# Tuning a nanobody against restriction endonuclease subunit S

The starting design is a nanobody that lays its loops and one framework face across a largely hydrophobic sheet of its target, restriction endonuclease subunit S from Enterobacteriaceae. All complexes here are modelled, and all outcomes are predicted rather than measured.

Target: MSCRYLKIEDFCSTGSGGTPSRAKPEYYEGGDIPWIKSGDLKDSKIYEANEYITAAGLENSSAKIVEKDSILIAMYGATVGRLAILGINAATNQAICNIRPEKTIAD

Starting nanobody: QLQLVESGGGLVQAGGSLRLSCTASGSYFIMGWFRQGPGKEREFVAVIVTSDGITYYVDSVKGRFTISRDNAKNTLYLQMNSLKSEDTAVYYCAAYEYSDDKLYTYWGKGTRVTVSS

Co-folded model of the target and the binder:
Amino acid sequence: MSCRYLKIEDFCSTGSGGTPSRAKPEYYEGGDIPWIKSGDLKDSKIYEANEYITAAGLENSSAKIVEKDSILIAMYGATVGRLAILGINAATNQAICNIRPEKTIAD
Amino acid sequence: QLQLVESGGGLVQAGGSLRLSCTASGSYFIMGWFRQGPGKEREFVAVIVTSDGITYYVDSVKGRFTISRDNAKNTLYLQMNSLKSEDTAVYYCAAYEYSDDKLYTYWGKGTRVTVSS
């Protein structure tokens, strides 16, 4: 049963993420923002990340926070076509398509 | 037994059009198209959320390809216009099911598209 109603048009959007510059250690070291890469997608819910970025990393890249319950799809690379559902709020790299939940879907 | 059966591939001149179809035997919350060109890795083309019709396309096909679904026929389509030689690939249908907190991914066997220049 897939009776999902998208009440907020700006919440029902898609996009991709970004990779903060690897040349800037301050974008990664000590970070507490989960950052999901396409290699992390395993057709499951994600409750923790393998890598983290800082607020500076987030602010100075195309990475954006994607809400819990969003759907992630790997667009290319070794894991292309794999899917995950976020169990946490997280940023993602550019190789991930994100589909953000409706308020109704978020439950 | 679930299966995804693609059709509509063929040989077409650059600038031409083809419509791919994928017939599915079940209901899925997301369906999509991927492709694999000669000597290349498989890549994303487009996806559609079946409940509300929200879509996403890779930049290289945006404006030229349209993904759509006929819910009554359980058929996914990819309308491919203004075809380029770079679009030559085997095109794969994908379907995603979410049931009982488990994710299931299904792939078709692919249909070949050759765009001659």

Numbering is sequential along each chain, not by antibody convention. The binder's Phe29 and Ile30 cover target Ile71, and its Phe44 pairs backbones with target Met75. In CDR3, the third binding loop, Tyr96 and Leu103 meet target Leu83, while Thr105 hydrogen-bonds to target Asp43.

## V49F and Y98F

The V49F/Y98F mutant is predicted to be a poorer binder than the start, which stays. Phe49 keeps target Ile99 and adds Ile71, while Phe98 still meets target Ile85. However, the pose shifts, and binder Tyr56 loses target Gly15 and Met75, perhaps because the added bulk displaces the nanobody.

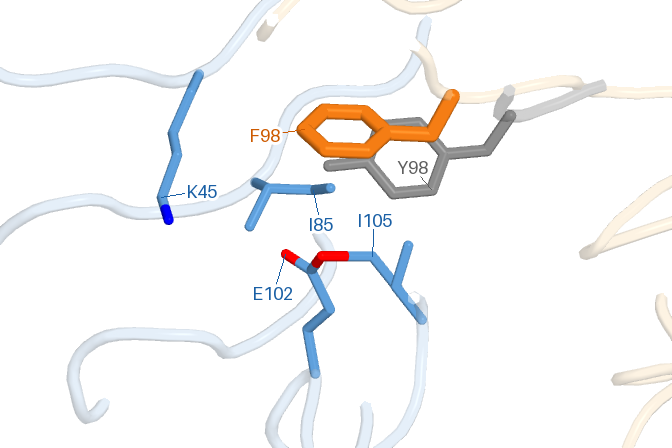
Y98F near target Ile85 and Ile105, with the old side chain gray, the new one orange and target residues blue. In every panel, a dashed line is a polar contact in that particular model; the description keeps to bonds found in a majority of the models.

## I30L and T105S

The call for I30L with T105S is that predicted binding is up, and both carry forward. In a shifted pose, residue 30 trades target Ile71 for Ile73 and Leu83, and binder Phe29 gains target Ile105. Ser105 loses the hydrogen bond to target Asp43, so better hydrophobic seating may outweigh that bond.

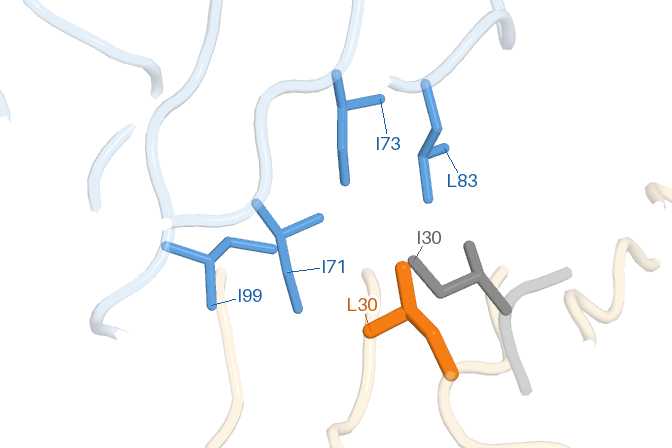
I30L among target Ile71, Ile73 and Leu83.

## G53E and Y96R

Once G53E and Y96R are introduced, the modelled interaction weakens sharply, leaving no reliable pose. Gly53 has no lasting contact, but Tyr96 touches target Leu83 and hydrogen-bonds to the target's Gly81 backbone. Burying a charge there is plausibly costly, though losing glycine's flexibility could contribute.

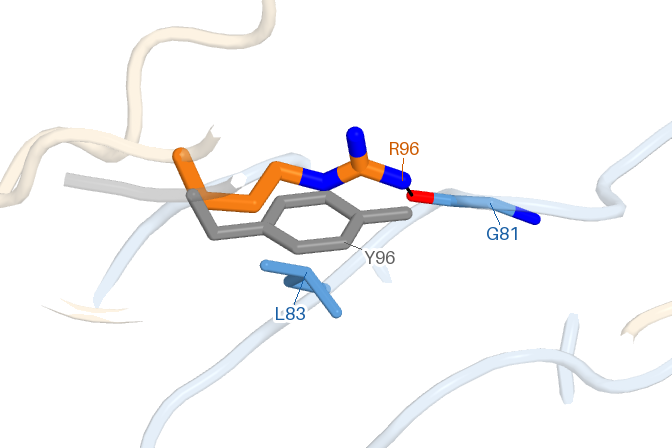
Y96R beside target Gly81 and Leu83.

## V47G and L103F

The V47G/L103F mutant's predicted affinity decreases. Glycine removes a framework contact with target Ile73, while Phe103 loses target Ser44 and the backbone hydrogen bond to Asp43. Either loss could account for the decline.

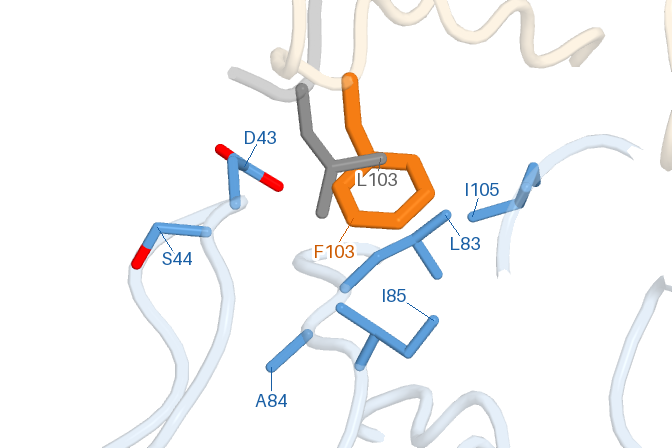
L103F against target Asp43, Leu83 and Ile85.

## Y56H and L103S

The Y56H/L103S mutant behaves, in the model, like the best design so far and is not kept. His56 gains a hydrogen bond to target Thr14. Ser103 gives up target Leu83, Ala84 and Ile85 but bonds further with Asp43, so polar gains may offset hydrophobic losses.

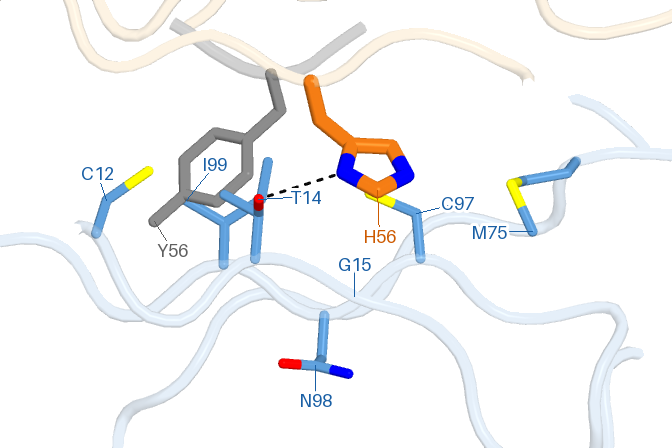
Y56H near target Thr14, Gly15 and Cys97.

## I54V and Y96N

For I54V with Y96N, the prediction is that binding is far down. The pose shifts, and Val54, in CDR2, meets target Leu6. Asn96 still touches target Leu83 but loses the Gly81 bond. Removing the ring is a likely cause, although the pairing prevents proof.

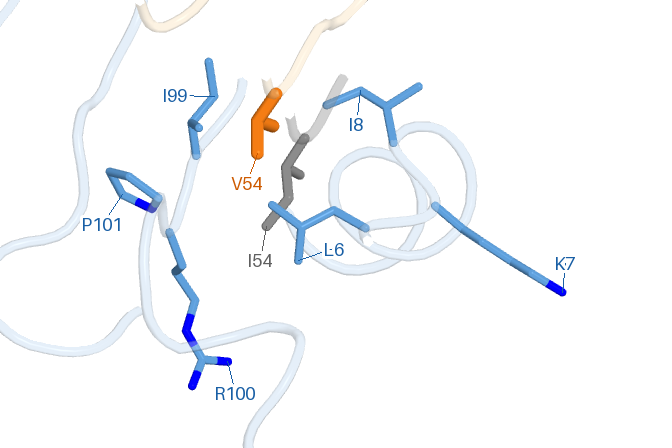
I54V near target Leu6 and Arg100.

## F29L and Y96R

With F29L and Y96R in place, the predicted interaction weakens greatly, and no dependable pose emerges. The replacements remove rings that cover target Ile71, Ile105 and Leu83. Arg96 has now fared badly with different partners, which makes it the main suspect.

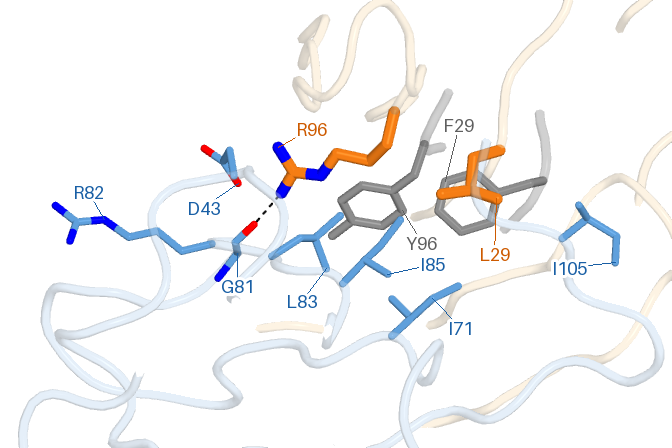
Y96R and F29L near target Ile71, Gly81, Leu83 and Ile105.

## Y56T and Y96W

The computed affinity of the Y56T/Y96W mutant increases, making it the best design so far. Trp96 keeps target Leu83 without the Gly81 bond, suggesting that aromatic surface matters more than the hydroxyl. The smaller Thr56 touches target Cys97 and Ile99 and may let CDR2 settle closer: binder Val49 gains target Pro101, and binder Asp52 bonds to the target's Glu102 backbone.

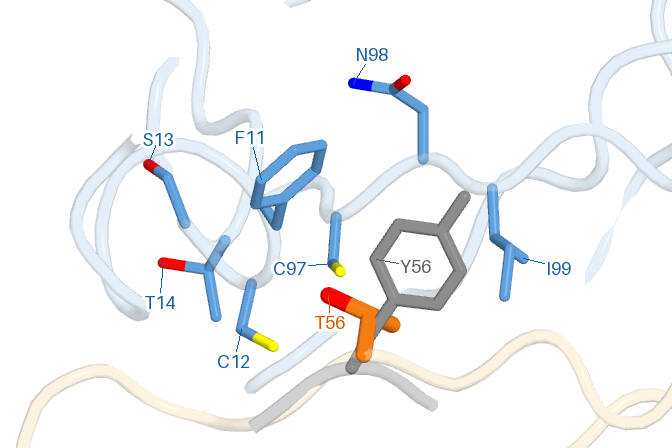
Y56T beside target Thr14, Cys97 and Ile99.

## E97T and L103V

The E97T/L103V mutant is modelled as an improved binder, and both replacements stay. Val103 sheds target Ala84 and Ile85 but keeps Leu83 and the Asp43 backbone bond. Elsewhere, binder Phe29, Thr56 and Tyr98 gain target Leu83, Thr14 and Ala106, respectively. Residue 97 makes no lasting contact in either form, so any contribution is presumably indirect.

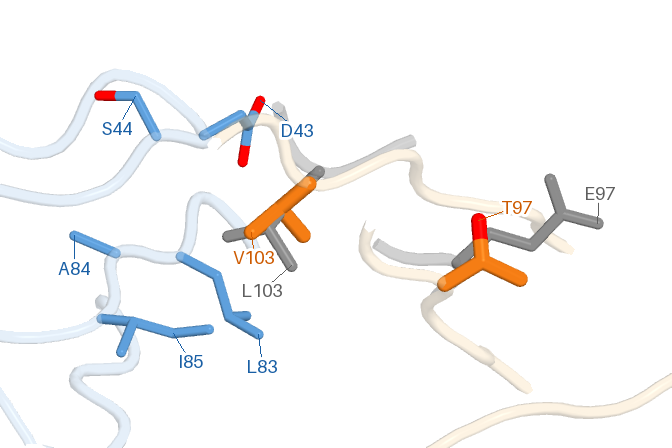
L103V and E97T with target Asp43, Leu83 and Ile85.

## I54L and D101G

The call for I54L with D101G is that predicted binding is flat, so neither is kept. Gly101 loses hydrogen bonds to target Lys45 and Tyr47. In possible compensation, Leu54 adds target Phe11, and binder Trp96 bonds to the target's Gly81 backbone.

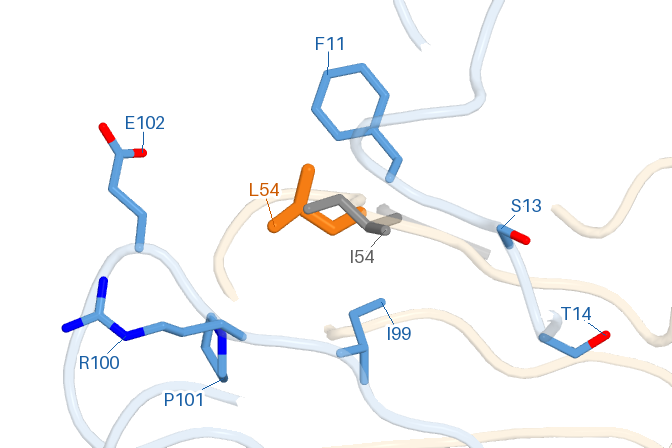
I54L near target Phe11 and Ile99.

## D101T and K102E

Once D101T and K102E are made, the modelled interaction weakens severely. Thr101 keeps the backbone bond to target Lys45 but loses Tyr47, while residue 102 only grazes target Asp43 and Ser44 in either form. Since Gly101 also loses target Tyr47, contacts alone explain little. Repulsion between Glu102 and target Asp43 is one possibility.

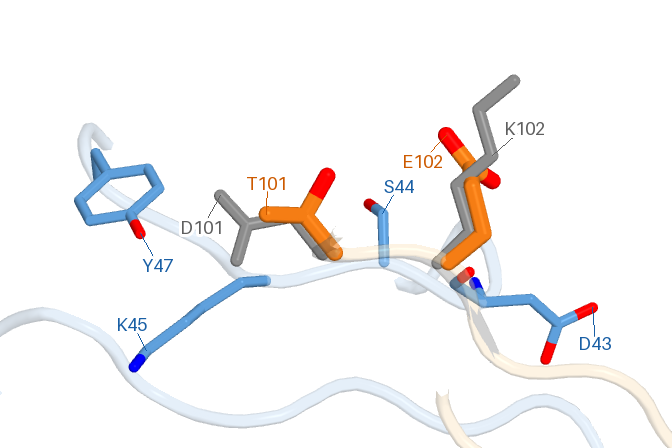
D101T and K102E facing target Asp43, Lys45 and Tyr47.

## V47W and S99T

Predicted affinity falls steeply for the V47W/S99T mutant. Trp47 reaches beyond target Ile73 to Cys97 and Ile99, but the pose shifts and binder Phe44 loses target Ile73 and Cys97. The indole seems to crowd out its neighbour. Thr99 gives up only a glancing contact with target Asp107.

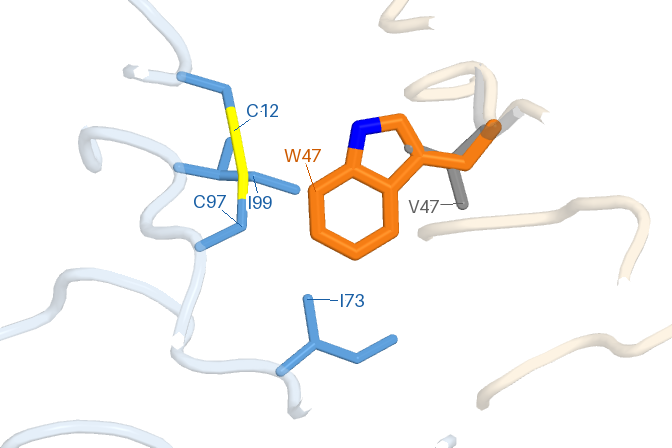
V47W near target Ile73, Cys97 and Ile99, with the old binder laid onto the new pose.

## D52V and T56H

The D52V/T56H mutant is expected to be a weaker binder than the best design so far. Val52 removes a like charge near target Glu102, but also the hydrogen bond to its backbone. His56 again bonds to target Thr14, while binder Phe29 loses target Ile105 and binder Phe44 loses target Ile73. The losses apparently dominate.

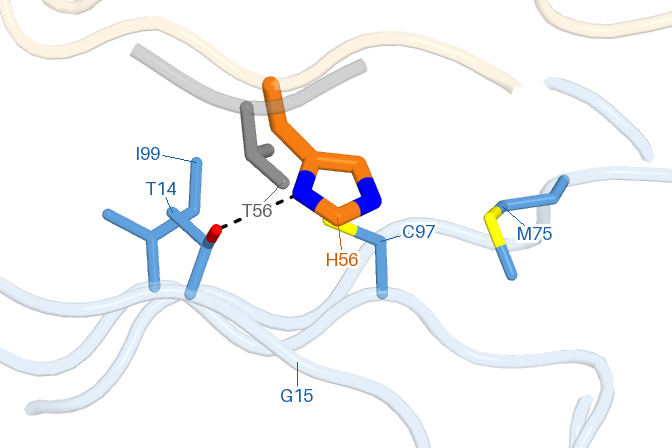
T56H beside target Thr14, Gly15 and Cys97.

## L30V and V103I

For L30V with V103I, computed binding is down. Ile103 recovers target Ser44, Ala84 and Ile85, but Val30 leaves target Ile71 for Leu83, which binder Phe29 loses. The shorter side chain may seat CDR1 less well, though neither replacement is tested alone.

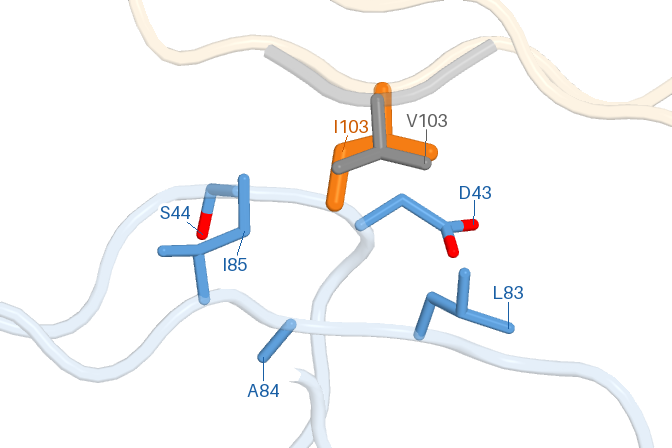
V103I against target Asp43, Leu83 and Ile85.

## T55F and T56L

When T55F and T56L go in, the predicted interaction weakens. Phe55 finds target Ile8, and Leu56 exchanges target Thr14 for Cys12 and Ile99. The added hydrophobic contact brings no net benefit, and the contacts offer no clear reason.

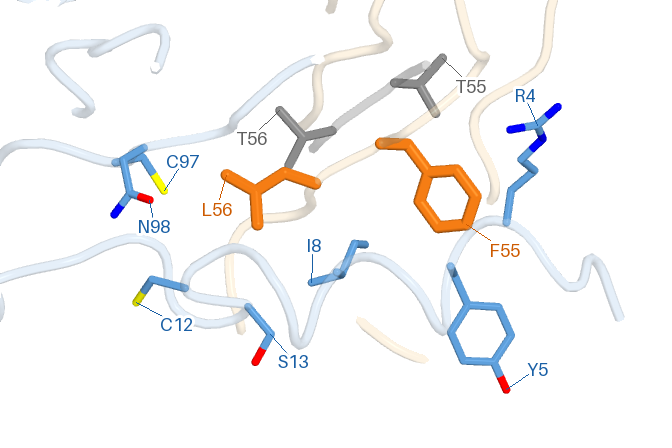
T56L and T55F near target Ile8, Cys12 and Cys97.

## V47F and W96V

The V47F/W96V mutant's predicted affinity drops drastically, with no trustworthy pose. It enlarges the side chain facing target Ile73 and removes the ring over target Leu83. Both replacements echo earlier large losses, and either could be responsible.

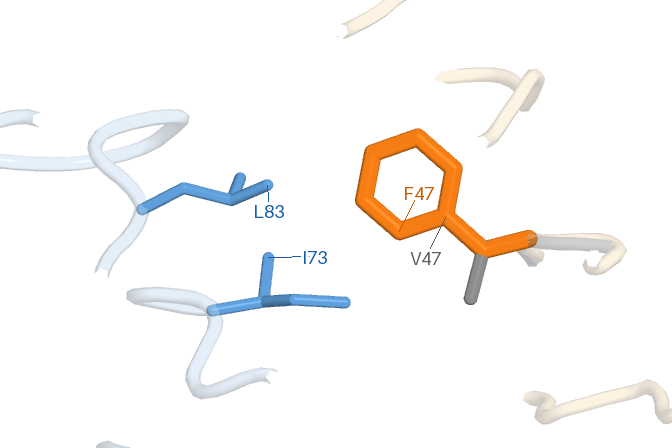
V47F near target Ile73 and Leu83, with the mutant laid onto the earlier design's pose.

## What the target wants

The overall best design is the E97T/L103V mutant, which also carries I30L, T105S, Y56T and Y96W. It is predicted to bind far better than the start.

Final nanobody: QLQLVESGGGLVQAGGSLRLSCTASGSYFLMGWFRQGPGKEREFVAVIVTSDGITTYVDSVKGRFTISRDNAKNTLYLQMNSLKSEDTAVYYCAAWTYSDDKVYSYWGKGTRVTVSS

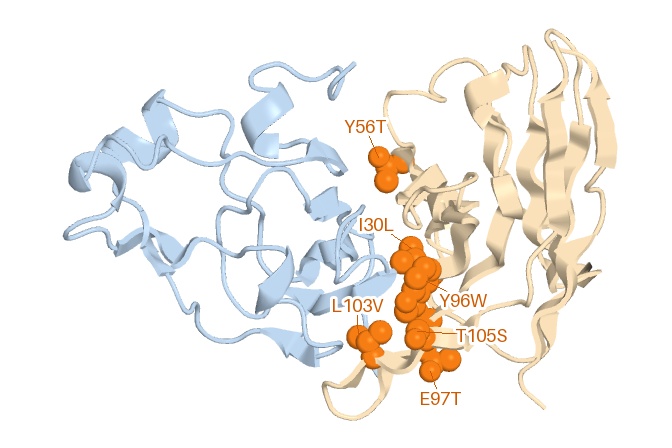
The final complex, with the target pale blue, the binder pale orange and side chains that differ from the start as orange spheres.

The predictions favor well-fitted hydrophobic cover over target Ile71, Ile73, Leu83 and Ile99. On the binder, that means a large aromatic at 96, phenylalanines at 29 and 44, leucine at 30, and compact residues around them: valines at 47, 49 and 103, and threonine at 56. Backbone bonds tie binder Phe44, Asp101 and Val103 to target Met75, Lys45 and Asp43, while binder Asp52 holds the target's Glu102 backbone.

The models argue against charged or small residues at binder position 96, glycine or aromatics at 47, added bulk at 49, and an acid at 102. Because the replacements come in pairs, these preferences remain inferences, with the aromatic at 96 the best supported.